# Nanobody design against Trifolium swarming motility protein ybiA

Target, swarming motility protein ybiA (possibly a single domain): MDELSPANPSEMVIPKFDGEIDAYWWVLCTEKYFKHWRTPDTYKMIVAGFAMKGPALTWWLHWYPRHQWVNWDAFAAIFLWKFKPEW

Starting nanobody, numbered sequentially along the chain: QVQLVESGGGLVQAGGSLRLSCAASGFTFSKAHLWWYRQAPGKEREWVAAIIPDSDKGWYADSVKGRFTISRDNAKNTVYLQMNSLKPEDTAVYYCNVEIDTPDGLIDSYWGQGTQVTVSA

Predicted starting complex, target first:
């Protein structure tokens, strides 16, 4: 089951991101979550931060304090560049 | 040693245009995240625009969308900020910022000295 499936609103959640799962998939799931809940732009970065774990959380804790002003679209581009597959 | 030198600031009337340049050296320019920030007197520094490695697309703060364009010229190691339809509230010192990912997953950050932009009514 897709973790961002809208079949039951209580089941619409953002998957955790550890740096190992597909970053494009994570962004798509997260954007689907934002659309479903109509997440205000000012909260999108906070919500994304709660999804980070492991090495991705380490990166987030260093990166986010220096970039708090950045909107979601800029973040998503930076995130995908940072965590893109090396292949 | 990283060097960033901004230029192109000046005095302009509202509705006018300016193009800022930031000439860079001392690092692999094509691998860098490139940012513009600004700081008005008595205010906190604010993000204006960004461009990431391997992209021609810019990202912008809401206050400047549609009026400002960030671009890079990798052959000249230069990032630009084209500012159109300038307003008095755009008056600030504009700073070029470069961020480079390190192998250990951290970020090296470097700042230019700034260039003054003044927009008169």
């Amino acid at each position: 089951m897709d973790e961002l499936s809208p079949a039951n609103p209580s089941e619409m959640v953002i998957p955790k991101f550890d740096g190992e799962i597909d970053a494009y998939w994570w962004v798509l799931c997260t954007e689907k979550y934002f659309k479903h809940w109509r997440t205000p732009d000012t909260y999108k970065m906070i919500v994304a931060g709660f999804a980070m774990k492991g090495p991705a959380l380490t990166w987030w804790l260093h990166w986010y304090p220096r970039h708090q002003w950045v909107n979601w679209d800029a973040f998503a581009a930076i995130f995908l560049w940072k965590f893109k597959p090396e292949w | 040693q990283v060097q960033l030198v901004e230029s192109g600031g000046g005095l302009v009337q509202a509705g006018g245009s300016l193009r800022l340049s930031c000439a860079a050296s001392g690092f692999t320019f094509s691998k860098a995240h490139l940012w513009w920030y600004r700081q008005a007197p008595g205010k906190e520094r604010e993000w204006v625009a960004a461009i990431i490695p391997d992209s021609d697309k810019g990202w912008y703060a809401d206050s400047v969308k549609g009026r400002f364009t960030i671009s890079r010229d990798n052959a000249k190691n230069t990032v630009y900020l084209q500012m159109n339809s300038l307003k008095p509230e755009d008056t600030a010192v504009y700073y070029c910022n470069v961020e480079i990912d390190t192998p250990d997953g951290l970020i090296d950050s470097y700042w230019g000295q700034g260039t003054q932009v003044t927009v008169s009514a």

All structures and binding outcomes here are computed estimates, not measurements.

## 1. Pro53Ala/Glu99Ser/Ile107Val

The Pro53Ala/Glu99Ser/Ile107Val mutant probably binds less strongly than the starting design, which remains the baseline. In CDR3, Ser99 keeps a hydrogen bond to target His67 but stops packing against it. Val107 retains target Trp63 but loses His62 and Arg66. Ala53 still meets target Trp81, so the shorter CDR3 side chains are the likelier cause.

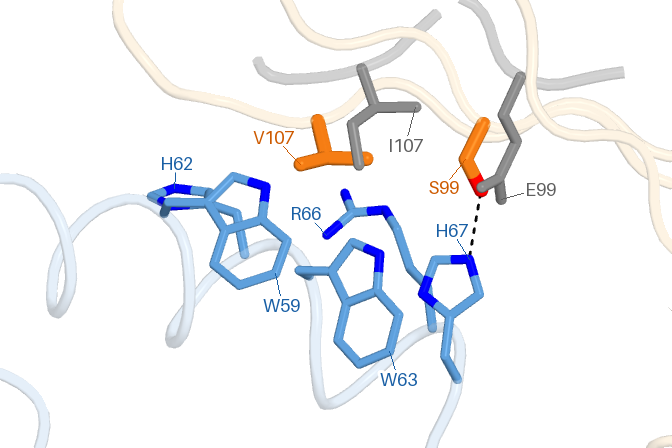
Ile107Val and Glu99Ser near target His62, Trp63, Arg66 and His67, with old side chains gray, new ones orange and target residues blue. These views use one predicted model apiece and draw its polar contacts as dashes; the description keeps to bonds found in a majority of the models.

## 2. Glu99Asp/Ile107Asp

The predicted effect of Glu99Asp/Ile107Asp is a large reduction in binding. No reliable pose emerges. Shortening the partner of target His67 and putting a charge beside target Trp63 may both contribute.

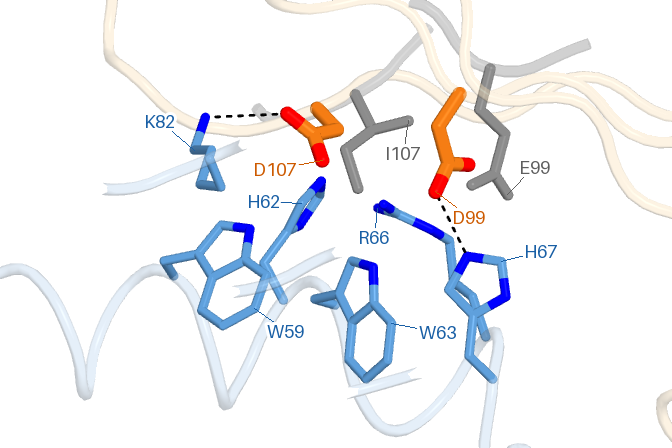
Ile107Asp and Glu99Asp near target His62, Trp63, Arg66 and His67.

## 3. Asp54Phe/Trp59Val

Asp54Phe/Trp59Val is predicted to be detrimental to binding. In CDR2, Phe54 rests against target Trp81 but gives up the hydrogen bond to it and the salt bridge to Lys84. The smaller Val59 loses target Ala77 and the hydrogen bond to the Asp73 backbone.

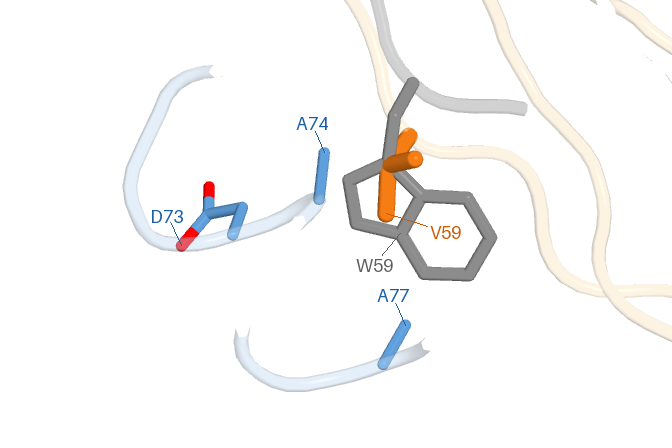
Trp59Val beside target Asp73, Ala74 and Ala77.

## 4. His33Asn

Relative to the baseline, His33Asn is expected to make a poorer binder. The CDR1 histidine lies against target Ile78 and Trp81, whereas asparagine reaches only Trp81. A ring seems to cover this hydrophobic patch better than a small amide.

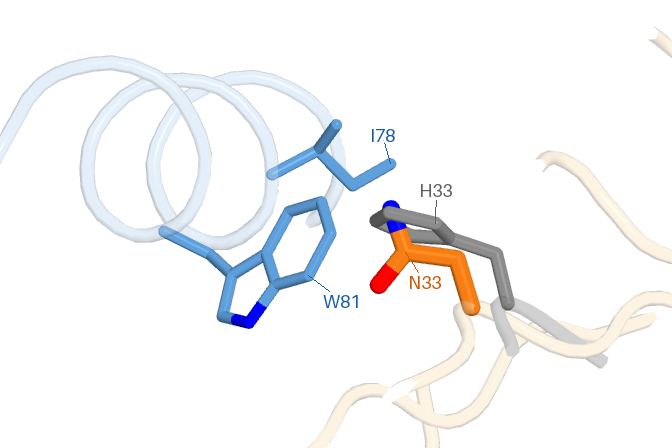
His33Asn beside target Ile78 and Trp81.

## 5. Ile107Phe

According to the prediction, Ile107Phe makes the nanobody better at holding the target. Backbone hydrogen bonds to target His62 and Arg66 disappear, but packing extends from His62 and Trp63 to include Arg66 and His67. The phenyl ring plausibly suits these flat side chains. Binder Gly105 also gains a backbone hydrogen bond to target Lys82. This mutant becomes the baseline.

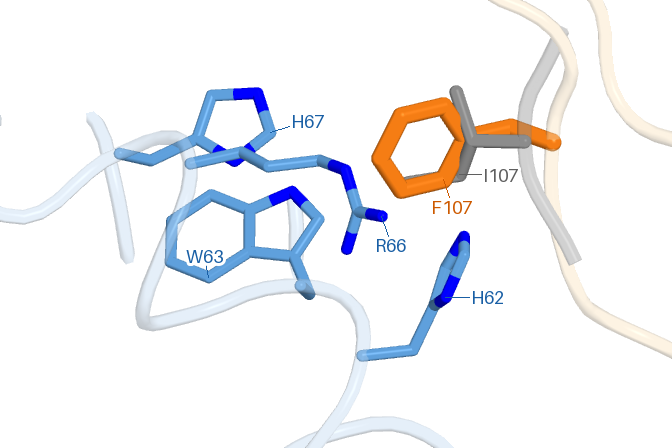
Ile107Phe among target His62, Trp63, Arg66 and His67.

## 6. Gly105Glu

For Gly105Glu, the computed verdict is detrimental. Glutamate replaces the backbone hydrogen bond to target Lys82 with a salt bridge and adds packing against target Thr58 and Trp59. These contacts do not explain the loss.

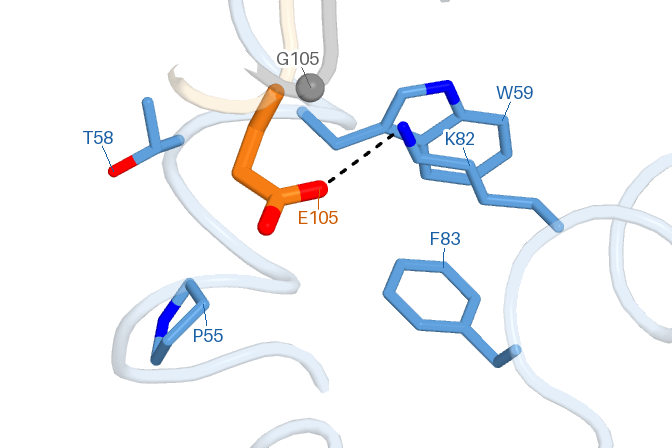
Gly105Glu near target Thr58, Trp59 and Lys82.

## 7. Pro53Ala

The Pro53Ala mutant probably binds about as strongly as the baseline. Alanine touches target Trp81 as proline does, suggesting that the proline ring is dispensable. The change is not carried forward.

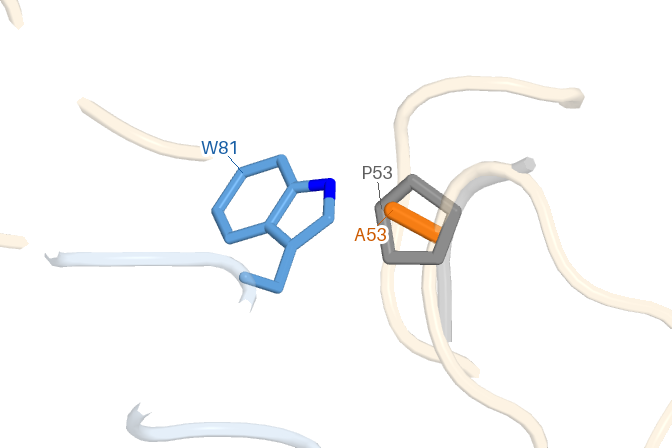
Pro53Ala beside target Trp81.

## 8. Pro53Leu/Leu106Asn

The modelled effect of Pro53Leu/Leu106Asn is a large reduction in binding. Leu53 loses steady contact with target Trp81, and nearby binder Ile52 loses target Ala77, as though the larger side chain displaces CDR2. Asn106 keeps target His62 and adds a hydrogen bond to it. Neither change is tested alone.

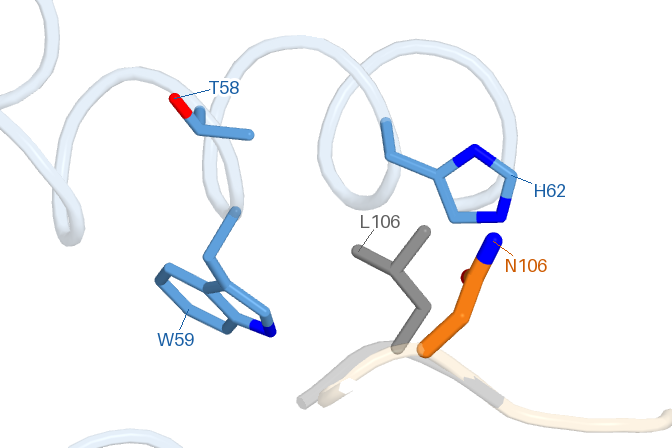
Leu106Asn near target Thr58, Trp59 and His62.

## 9. Pro53Ser/Phe107Leu

Pro53Ser/Phe107Leu is predicted to be strongly detrimental to binding. Ser53 still meets target Trp81, but Leu107 keeps only target Arg66, abandoning His62, Trp63 and His67. Losing this aromatic packing is a likely cause, though serine may contribute.

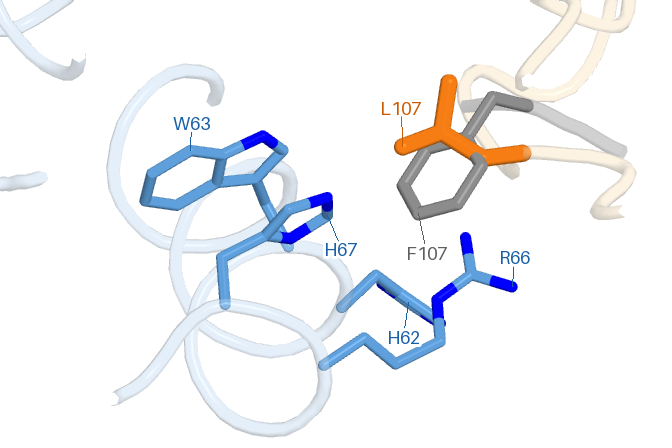
Phe107Leu among target His62, Trp63, Arg66 and His67.

## 10. Glu99Asn

Relative to the baseline, Glu99Asn is expected to make a far poorer binder. Glutamate both hydrogen-bonds to target His67 and lies against it. The shorter, neutral asparagine may be unable to do the same, but the mutant's placement is too uncertain to tell.

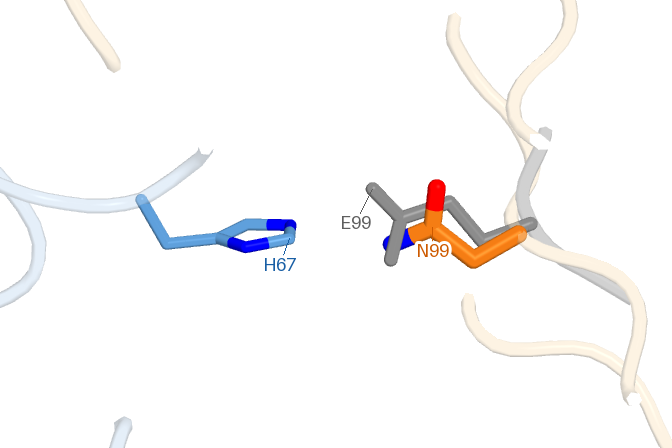
Glu99Asn beside target His67.

## 11. Ile52Asp

According to the prediction, Ile52Asp makes the nanobody much worse at holding the target. There is no dependable bound structure. Isoleucine sits against target Ala77 and Trp81, a nonpolar surface where burying a carboxylate is probably costly.

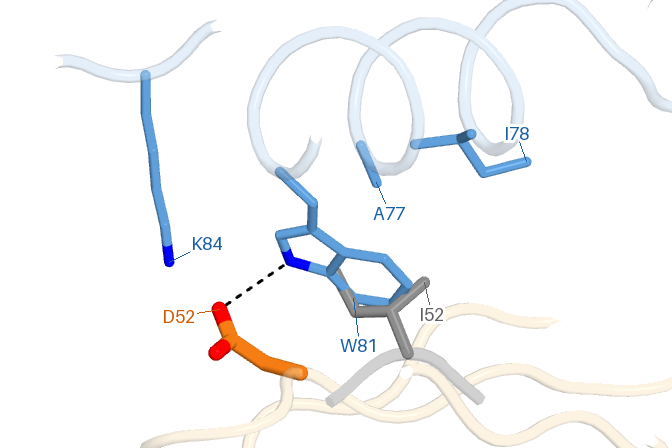
Ile52Asp near target Ala77, Ile78 and Trp81.

## 12. Pro53Phe/Trp59Val/Asp101Val

For Pro53Phe/Trp59Val/Asp101Val, the computed verdict is detrimental. Phe53 and Val101 both preserve contact with target Trp81. Val59 again loses target Ala77 and the Asp73 backbone hydrogen bond, which makes it a suspect, although it is never tested alone.

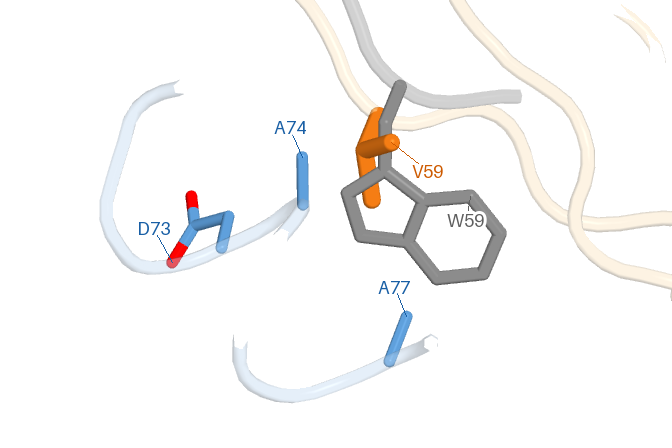
Trp59Val beside target Asp73, Ala74 and Ala77.

## 13. Pro53Ala/Asp54Asn/Gly105Glu

The Pro53Ala/Asp54Asn/Gly105Glu mutant probably binds much less strongly. Ala53 and Asn54 both meet target Trp81. Glu105 gives up the backbone hydrogen bond to target Lys82 and only grazes the surrounding surface. Gly105Glu is unfavorable alone on this baseline, but the contacts leave the larger drop unexplained.

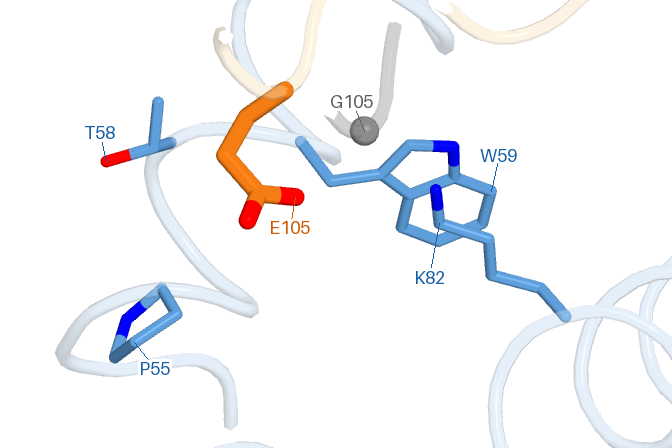
Gly105Glu near target Pro55, Thr58, Trp59 and Lys82.

## 14. Ile52Met/Trp59Met/Glu99His

The predicted effect of Ile52Met/Trp59Met/Glu99His is a large reduction in binding. The binder's partners for target His67, Asp73, Ala77 and Trp81 change together, and no trustworthy pose results, so the loss cannot be assigned to one change.

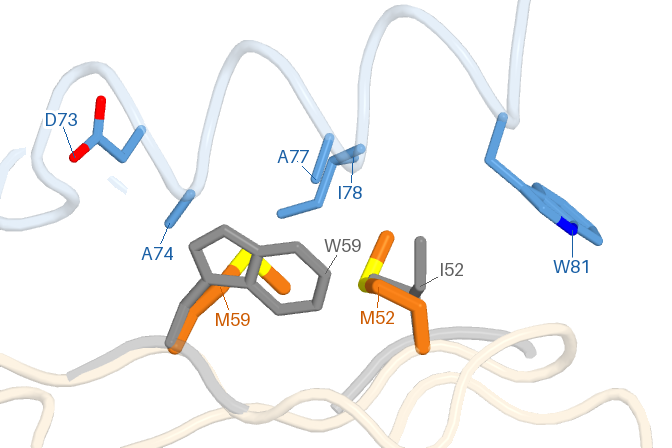
Trp59Met and Ile52Met, laid onto the baseline's pose, near target Asp73, Ala77 and Trp81.

## 15. Trp59His/Leu106Phe

Trp59His/Leu106Phe is predicted to be beneficial for binding. His59 keeps the packing on target Asp73, Ala74 and Ala77, and its hydrogen bond moves from the Asp73 backbone to the side chain. Binder Lys57 gains a salt bridge to the same aspartate. In CDR3, the larger Phe106 reaches target Thr58 as well as His62. Both changes enter the baseline.

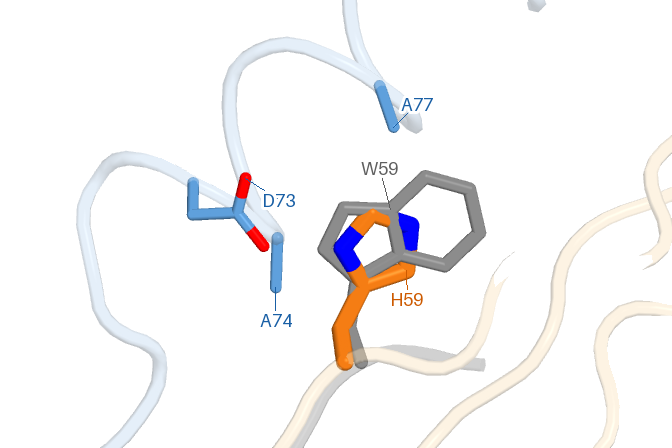
Trp59His beside target Asp73, Ala74 and Ala77.

## 16. His59Trp

Relative to the baseline, His59Trp is expected to make a poorer binder. The hydrogen bond returns to the backbone of target Asp73, and binder Lys57 loses its salt bridge. This reversion isolates a benefit of histidine in this setting, probably from better polar pairing with Asp73.

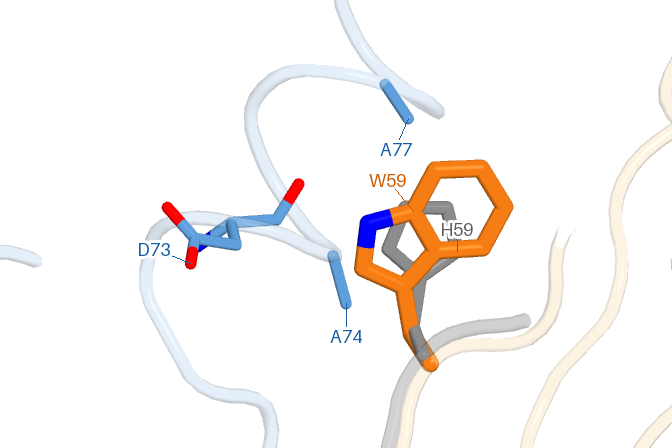
His59Trp beside target Asp73, Ala74 and Ala77.

## 17. Trp35Tyr/His59Trp/Gly105Glu

According to the prediction, Trp35Tyr/His59Trp/Gly105Glu makes the nanobody better at holding the target. In CDR1, Tyr35 trades target His67, Val70 and Ile78 for Trp69, which also gains a hydrogen bond from binder Tyr37 and packing from binder Ala50. Binder Trp59 hydrogen-bonds to target Asp73, while Glu105 lies against target Pro55, Thr58 and Trp59.

His59Trp and Gly105Glu are each unfavorable alone, so context appears to matter. The smaller ring at position 35 may make room for target Trp69, but no mutant isolates it. All three changes enter the baseline.

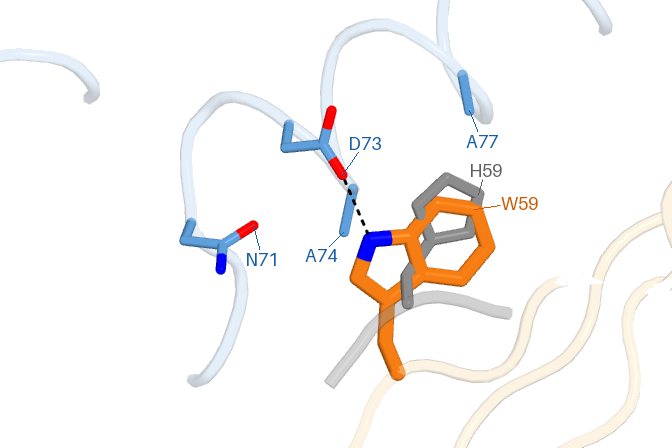
His59Trp near target Asn71, Asp73, Ala74 and Ala77.

## 18. Lys31Gln/Ile52Val

For Lys31Gln/Ile52Val, the computed verdict is roughly neutral. Gln31 in CDR1 keeps target Trp81, and Val52 keeps target Ala77 and Ile78. The lysine's charge and the isoleucine's extra carbon seem to matter little. The baseline stays unchanged.

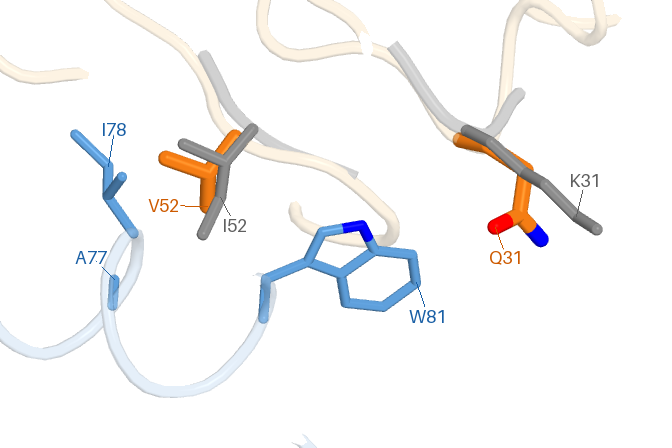
Ile52Val and Lys31Gln near target Ala77, Ile78 and Trp81.

## 19. Glu99Asp

The Glu99Asp mutant probably binds much less strongly. Aspartate keeps both contacts with target His67, but binder Tyr35, Tyr37 and Ala50 all lose target Trp69, and the tyrosines find other partners. Reaching His67 with a shorter side chain may pull the interface out of register.

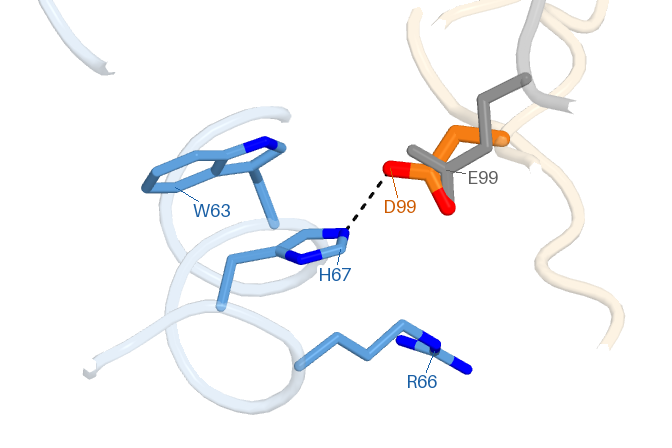
Glu99Asp near target Trp63, Arg66 and His67.

## Final design

The best design is mutant 17, which differs from the start by Trp35Tyr/Gly105Glu/Leu106Phe/Ile107Phe and is predicted to bind far better than the starting nanobody.

Final sequence: QVQLVESGGGLVQAGGSLRLSCAASGFTFSKAHLYWYRQAPGKEREWVAAIIPDSDKGWYADSVKGRFTISRDNAKNTVYLQMNSLKPEDTAVYYCNVEIDTPDEFFDSYWGQGTQVTVSA

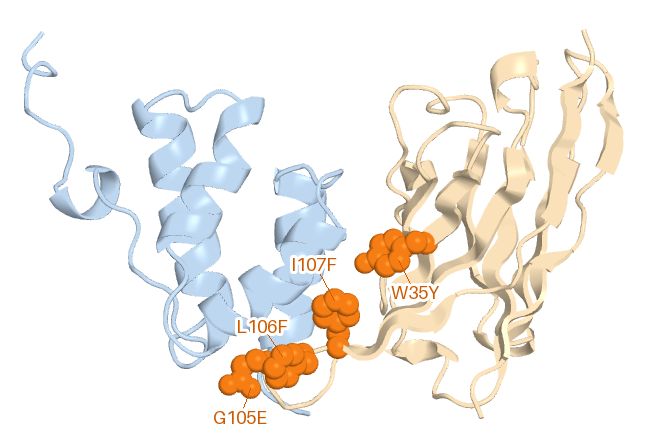
The final complex, with the target pale blue, the binder pale orange and side chains that differ from the start as orange spheres.

## What this target wants

The predictions favor an aromatic CDR3, with Phe107 against target His62, Trp63, Arg66 and His67. Phe106 accompanies it at target Thr58 and His62, though its own contribution is not established. Glu99 is best kept opposite target His67, since every mutant replacing it fares worse, even with aspartate.

Along the target helix from Asp73 to Trp81, the predictions favor His33, a branched hydrophobic residue at 52, proline or alanine at 53, and a hydrogen-bonding ring at 59. Histidine beats tryptophan there in a direct comparison, while tryptophan works alongside Tyr35 and Glu105, with target Trp69 held by binder Tyr35, Tyr37, Trp47 and Ala50.

The predictions argue against aspartate at 52, asparagine at 33 and Gly105Glu alone. Mutants with smaller side chains at 107, nonaromatic ones at 59 or bulky ones at 53 also fare worse, although that evidence comes only from combined changes.